User: The target is an HTH luxR-type domain-containing protein from Hyphomicrobiales, possibly just one domain of it: MCALLTLNVLAPKPGPPAAILAKTFRLTPAEAKLACIIARGASPEIAARELKISREMARNQLKSVFAKTDTHRQSELVALLLQVV

The starting binder is an antibody Fv: VH: EVQLQESGPSLVKPSQTLSLTCSVTGDTISLRKWSWIRKFPGNKLEYMGYISFGDETEYHPSLKSRISITRDTSKNQYYLQLNSVTTEDTATYYCASGHLTVWGAGTTVTVSS VL: DIVLTQSPATLSVTPGDSVSLSCRASQSVDDNLHWYQQKSHESPRLLIKYASTSVSGIPSRFSGSGSGTDFTLSINSVETEDFGMYFCQQDYDYPFTFGGGTKLEIK

Here is the predicted structure of the unmutated complex.
Amino acid sequence: MCALLTLNVLAPKPGPPAAILAKTFRLTPAEAKLACIIARGASPEIAARELKISREMARNQLKSVFAKTDTHRQSELVALLLQVV
Amino acid sequence: EVQLQESGPSLVKPSQTLSLTCSVTGDTISLRKWSWIRKFPGNKLEYMGYISFGDETEYHPSLKSRISITRDTSKNQYYLQLNSVTTEDTATYYCASGHLTVWGAGTTVTVSS
Amino acid sequence: DIVLTQSPATLSVTPGDSVSLSCRASQSVDDNLHWYQQKSHESPRLLIKYASTSVSGIPSRFSGSGSGTDFTLSINSVETEDFGMYFCQQDYDYPFTFGGGTKLEIK
């Protein structure tokens, strides 16, 4: 669960909930879950493990997320996702 | 359905500034990446640069001193400005989505005196 | 800059022939290599993304293969509407670049 939290300095902001990401970028539920994990700074390999899917499937879902968000790199995607409220 | 359309002058004199507008319909531009591409005579394509969320831009290194890409989210438009043009800037200019999946129709700009 | 070299520059074929177009990158672009078609007086159209992934609305006779530096676009049984320019494009690293193109023309 990603949530926006304002703190005094050190923690990165959590991302918005998967449901908000799904609506905002027209992601499938699976893609939104992946995006939420990635927004926390997780690698695609860690996301695959958390979602119990293959590395290849996670990579393909990430490419679909890139296409639907118009991003080309994970760092760009993370920056975008953290701005959605 | 997302659609892009270029508009602007078809003729610009050398040393002047080329200014083009891309109007986007079917989606809002605020959280997306938007590109300018040009095609020279002889069918050579050049990716000129993009603007993305937060007004972040990237420009082709050869254009960096004279290019500016900006946007106005209230009008759902983004813009190309290319300063100090020469005849070598004669090309068809396209706006396109960030992954180049949707392209405008293109507008031909001739730079001549 | 990553240079994409397409060969041949011109490919003359008869409708019904099967053809392959080559794109070679000056350094690895992984599978961040995409193929576009541009017919006369039209904007480019995306045919294949990520080297080999099909695009909705594109005929199945178009397919792509390769990774790293060597990429191929294949057209199985060329149709008359397929004639035009074909470009590869990489978005692995900035600046994003296009190949010089292959013209597919009727023999």

Where do they meet?

Reply: All structures and binding changes here are computed, with none measured. Numbering is sequential along each chain; H: and L: mark heavy and light, and unprefixed residues are the target's.

The site centres on a loop carrying D70, T71 and H72, met by CDR-H1, CDR-H3 and CDR-L3. On the flanking helices, H:L31 and H:F53 cover F25, A79 and L80, while L:D31 and L:Y50 meet K63.

User: Any binding benefit from S to R at position H:30 with H to R at H:99?

Reply: Yes, a predicted benefit, and this mutant becomes the current lead. H:R30 grazes Q83, where serine had no steady contact. In CDR-H3, H:R99 gives up the histidine's contacts with F66 and A67 but keeps D70, H72 and a hydrogen bond to the T71 backbone. Positive charge may suit the acidic D70, though neither replacement can be credited alone.

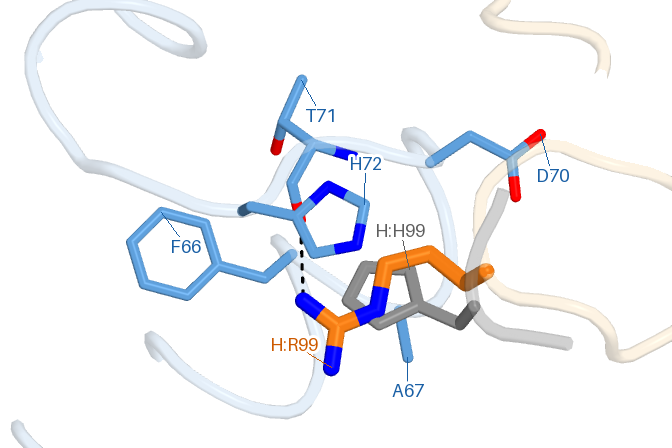
H to R at H:99 beside F66, A67, D70, T71 and H72, with the old side chain gray, the new orange and the target blue. These views use one predicted model apiece and draw its polar contacts as dashes; the text follows the consensus of the predictions, so the two can differ.

User: Claim: with F to Y at H:53, the mutant and the current lead bind about equally. True or false?

Reply: False; it is predicted to bind worse. This CDR-H2 ring still rests on A79 and L80 and gains a hydrogen bond to the E76 backbone, but loses Q83. A hydroxyl may fit poorly on this largely nonpolar patch.

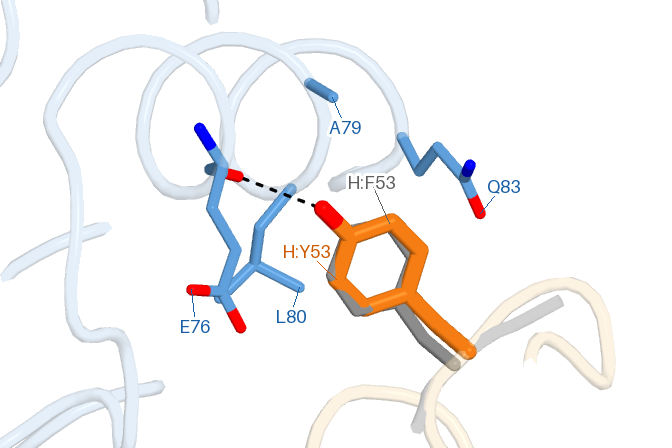
F to Y at H:53, with E76, A79, L80 and Q83.

User: Would binding suffer from Y to D at L:94?

Reply: No, it is expected to hold steady, so the lead stays. The CDR-L3 tyrosine had no lasting contact, and aspartate only brushes R73, forming no salt bridge. H:R99 adds contacts with A67 and H72, to no evident gain.

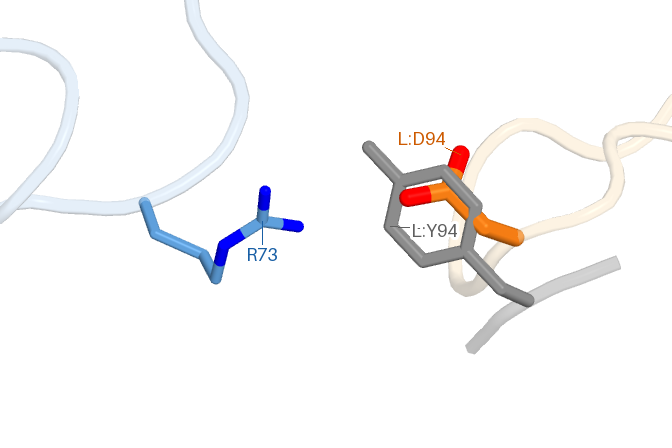
Y to D at L:94, near R73.

User: Any benefit from T to S at H:101?

Reply: Yes, a predicted one, and it is carried forward. Removing a methyl group in CDR-H3 merely ends a faint contact with D70, so the contacts don't explain the gain.

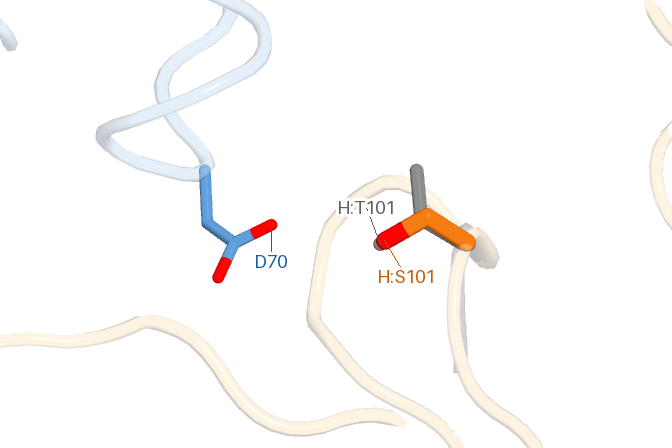
T to S at H:101, near D70.

User: Claim: R to T at H:32, F to L at H:53, S to P at H:97 and R to Y at H:99 together leave binding about equal. True?

Reply: False; predicted binding is far worse, with no reliable placement on the target. In the lead, H:R32 of CDR-H1 forms a salt bridge with D70 and a hydrogen bond to the K68 backbone, while H:R99 holds D70 and T71. Losing both arginines may release that loop, though proline could also distort CDR-H3.

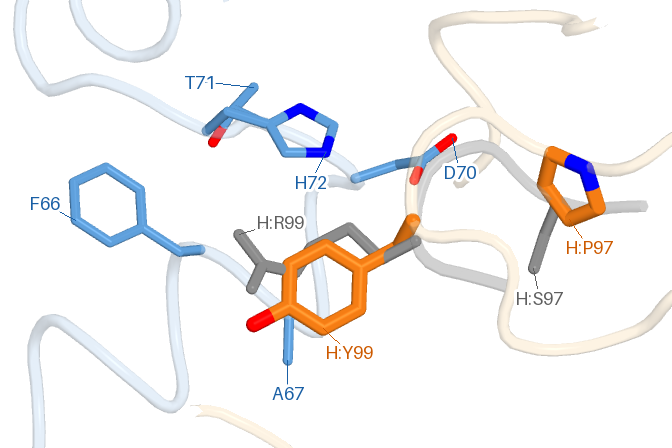
R to Y at H:99 and S to P at H:97, with F66, A67, D70, T71 and H72.

User: Would binding suffer from S to Y at H:52, F to L at H:53, E to S at H:56 and S to R at L:54?

Reply: No, it holds steady in the prediction, and the lead is unchanged. H:L53 keeps A79, L80 and Q83, while H:Y52 takes over packing against E76 and hydrogen-bonds to its backbone. The other two sites make no steady contact, and L:D31 loses its salt bridge to R59. Leucine seems an adequate nonpolar substitute in this company.

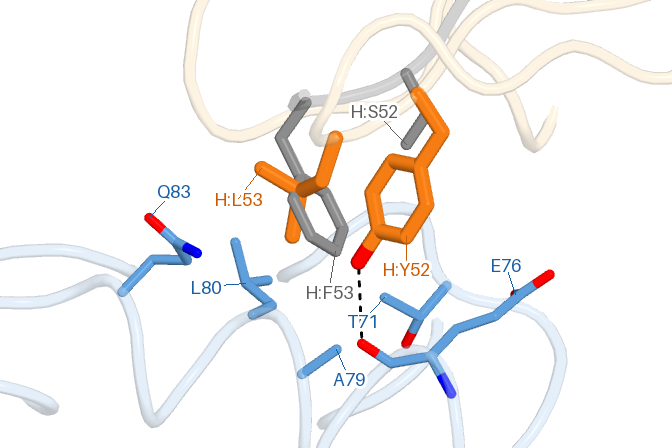
F to L at H:53 and S to Y at H:52, with T71, E76, A79, L80 and Q83.

User: Any benefit from F to I at H:53, D to E at both L:31 and L:91, and F to M at L:96?

Reply: None. The set is a large predicted liability, leaving no trustworthy pose. In the lead, L:D31 pairs with R59 and K63, L:D91 hydrogen-bonds to H72, and L:F96 lies against H72. Glutamate keeps the charge but lengthens the reach, so geometry may matter, though no single cause is isolated.

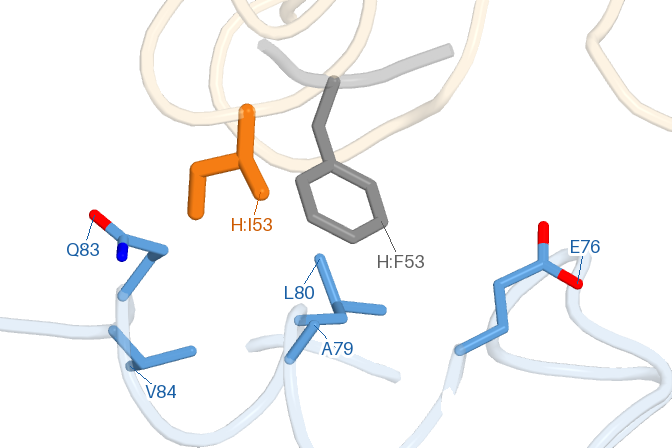
F to I at H:53, with E76, A79, L80, Q83 and V84.

User: Claim: G to T at H:26, R to Y at H:32, G to L at H:98 and D to Y at L:91 match the lead. True?

Reply: False; modelled binding is far worse, and the pose shifts. H:Y32 only skims K68 and D70, H:R99 loses its hydrogen bonds to D70 and T71, and H:L31 leaves L80. Neither glycine's replacement makes steady contact. L:Y91 bonds to D70 and H72, and H:K33 reaches D70, apparently without compensating.

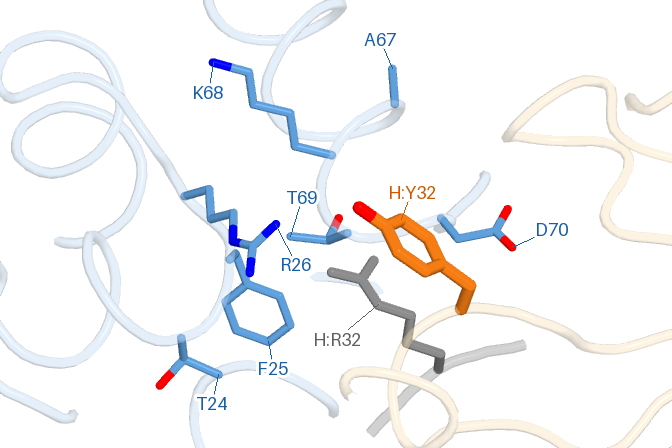
R to Y at H:32, with T24, F25, R26, K68 and D70.

User: Would binding suffer from just R to Y at H:32 and F to I at H:53?

Reply: Yes, severely by prediction, and no dependable pose emerges. Tyrosine cannot form the salt bridge to D70, and branched isoleucine may fit A79 and L80 less well than a ring. Either could be responsible.

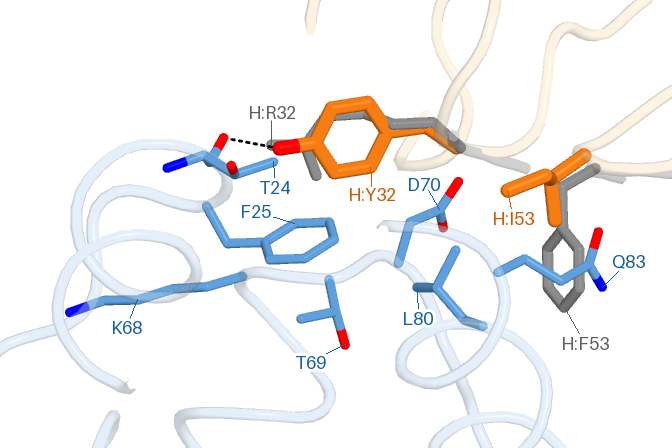
R to Y at H:32 and F to I at H:53, with F25, K68, D70, L80 and Q83.

User: Any benefit from R to W at H:32, K to G at L:49, Y to D at L:50 and F to W at L:96?

Reply: None. They are a heavy predicted liability, and the binder's placement becomes uncertain. The charge facing D70 goes, along with the ring against K63 and a framework lysine that grazed A67. Tryptophan might also crowd H72.

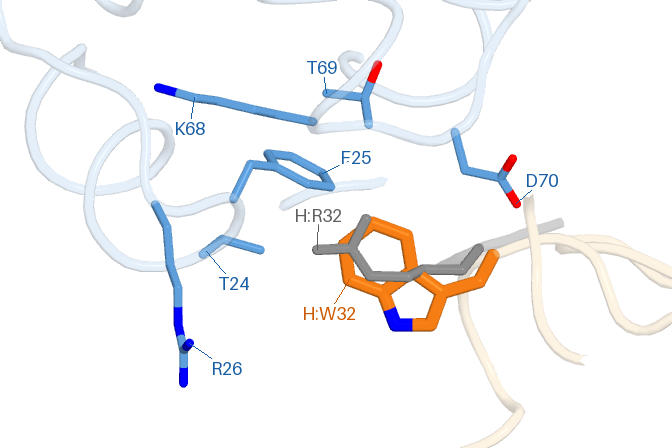
R to W at H:32, with F25, R26, K68 and D70.

User: Claim: G to R at H:54, V to A at L:55, D to S at L:93 and Y to F at L:94 make little difference. True?

Reply: False; this mutant is predicted to bind better and becomes the current lead. H:R54 in CDR-H2 adds a light touch on A79. The light-chain sites have no steady contact in the previous lead or the mutant, and L:Y50 loses a hydrogen bond to the K63 backbone. The contacts leave the gain unexplained.

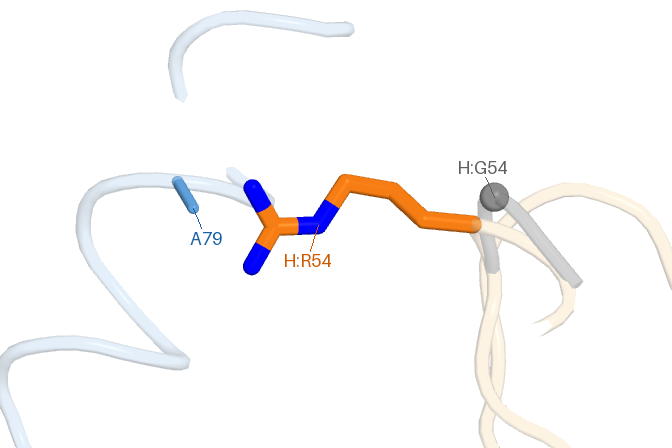
G to R at H:54, near A79.

User: Would binding suffer from R to H at H:32, K to T at H:33, G to H at H:98 and Y to E at L:50?

Reply: Yes, it is expected to fall sharply, with no credible pose. H:K33 normally hydrogen-bonds to H72 and forms a salt bridge with E76. Threonine is short and neutral, and histidine mostly uncharged, so D70 and E76 probably both lose their partners.

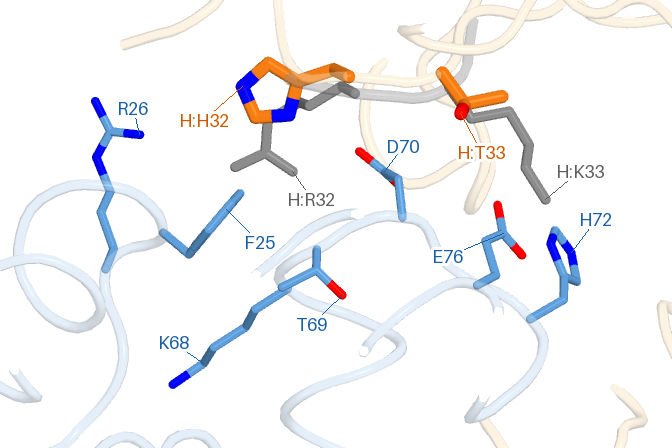
R to H at H:32 and K to T at H:33, laid onto the earlier design's pose, with K68, D70, H72 and E76.

User: Any benefit from R to L at H:30 with D to N at L:91?

Reply: None; the computed loss is large. Neither residue at H:30 makes steady contact. L:N91 still sits against H72 but loses the hydrogen bond, suggesting that histidine prefers a carboxylate, although H:30 could contribute indirectly.

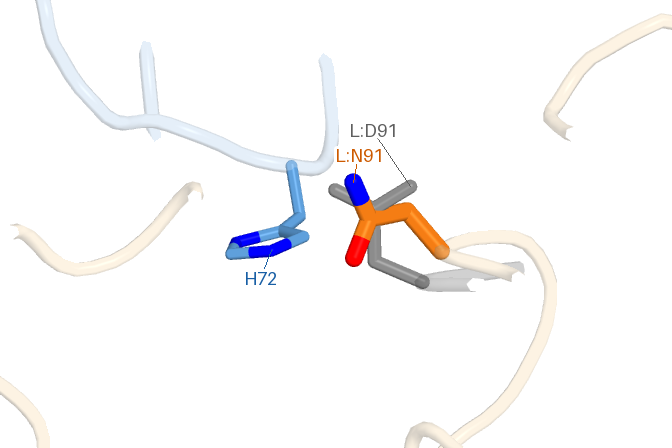
D to N at L:91, beside H72.

User: Claim: D to R at L:91 with Y to E at L:92 binds about like the lead. True?

Reply: False; it is predicted to bind far worse. L:R91 loses H72, and L:92 has no steady contact either way. The pose moves, bringing H:R30 to Q83 and H:L31 to Q83 and V84, while H:D27 loses R26 and H:R32 its bond to K68. A long cation seems a poor substitute for the short acid.

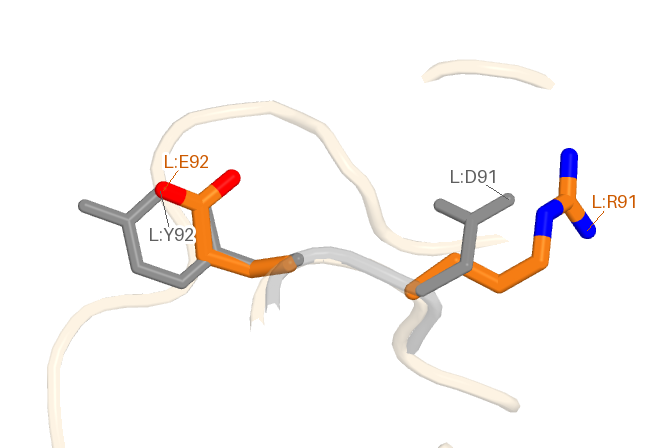
D to R at L:91 and Y to E at L:92, with the old binder laid onto the new pose and no target residue close enough to draw.

User: Would binding suffer from S to W at H:97 alone?

Reply: Yes, badly in the prediction, with no convincing pose left. This serine at the base of CDR-H3 only grazes D70. A bulky indole probably has no room there, or reshapes the loop carrying H:R99.

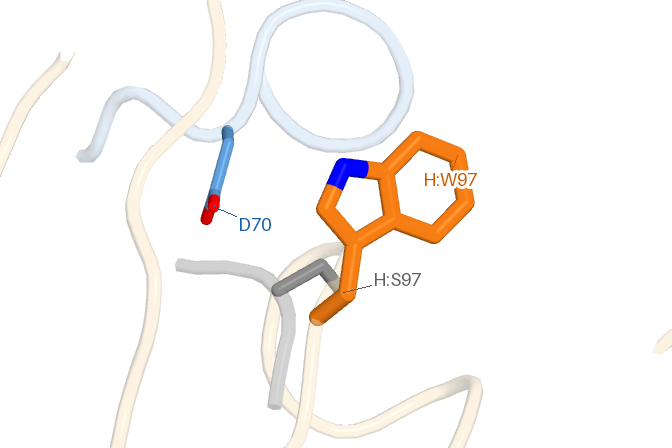
S to W at H:97, near D70.

User: Any benefit from D to E at H:27?

Reply: No predicted benefit and no harm, so aspartate stays. Its salt bridge from CDR-H1 to R26 disappears with glutamate, suggesting that pairing contributes little.

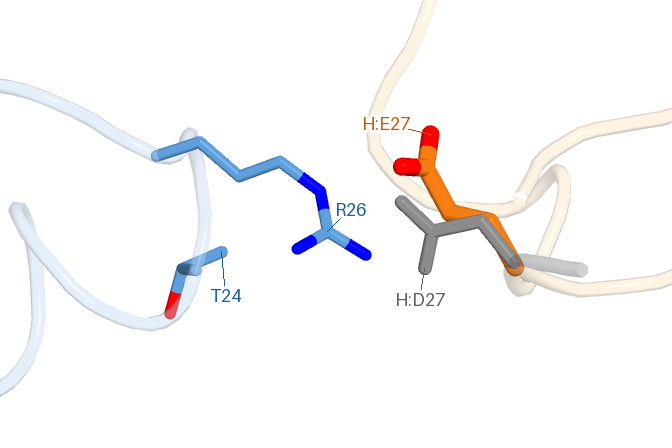
D to E at H:27, with T24 and R26.

User: Claim: D to V at H:27 with F to M at L:96 leaves binding about equal. True?

Reply: False; modelled binding is far worse. The R26 salt bridge goes, L:M96 scarcely reaches H72, and H:K33 stops packing against H72. Since glutamate lost that bridge harmlessly, the missing ring is the likelier cause, though valine removes a charge too.

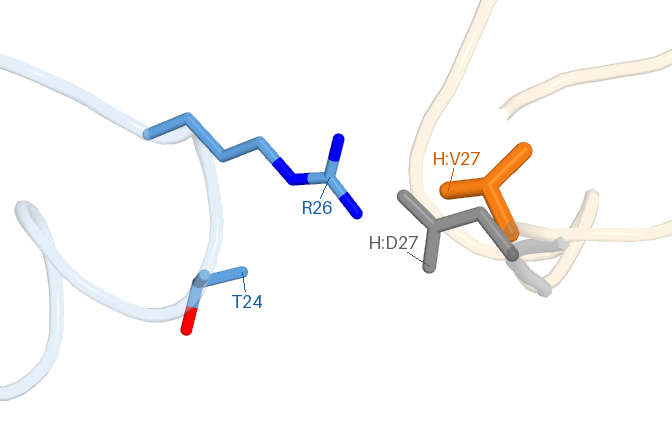
D to V at H:27, with T24 and R26.

User: Would binding suffer from Y to N at L:50?

Reply: Yes, it is predicted to weaken. This CDR-L2 ring lies against K63, which the smaller asparagine only brushes. The lysine's long hydrocarbon stretch probably favors a broad surface.

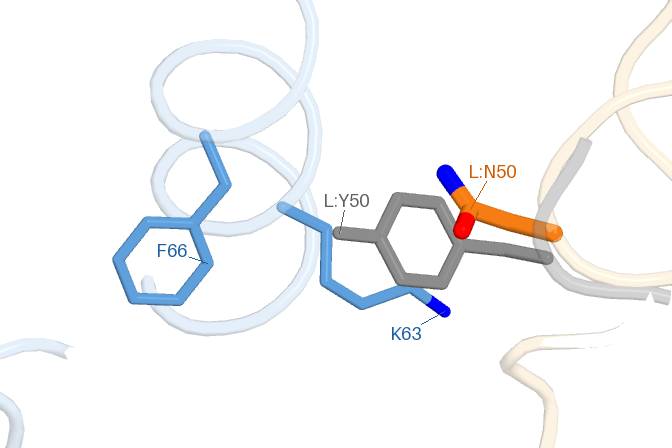
Y to N at L:50, with K63 and F66.

User: Which design comes out best overall?

Reply: The current lead, with a confidently modelled interface and far better predicted binding than the start: VH: EVQLQESGPSLVKPSQTLSLTCSVTGDTIRLRKWSWIRKFPGNKLEYMGYISFRDETEYHPSLKSRISITRDTSKNQYYLQLNSVTTEDTATYYCASGRLSVWGAGTTVTVSS VL: DIVLTQSPATLSVTPGDSVSLSCRASQSVDDNLHWYQQKSHESPRLLIKYASTSASGIPSRFSGSGSGTDFTLSINSVETEDFGMYFCQQDYSFPFTFGGGTKLEIK

It carries H:R30, H:R54, H:R99, H:S101, L:A55, L:S93 and L:F94.

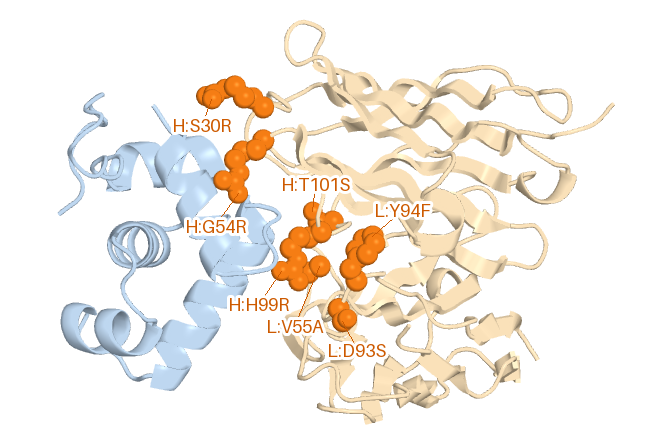
The whole final complex, target pale blue and binder pale orange, with side chains that differ from the start as orange spheres.

User: What does this target want from a binder?

Reply: The predictions favor a close grip on the loop from D70 to H72: arginines at H:32 and H:99 around D70, lysine at H:33 reaching H72 and E76, and aspartate at L:91 with phenylalanine at L:96 against H72. These preferences come from combined replacements, so each one's share is uncertain.

On the flanks, they favor nonpolar side chains at H:31 and H:53 over L80, and tyrosine at L:50 against K63, where L:D31 supplies a salt bridge. Serine is preferred to threonine at H:101.

They argue against bulk at H:97, a hydroxyl on the H:53 ring, shrinking L:50, and removing the charges that face D70 and H72.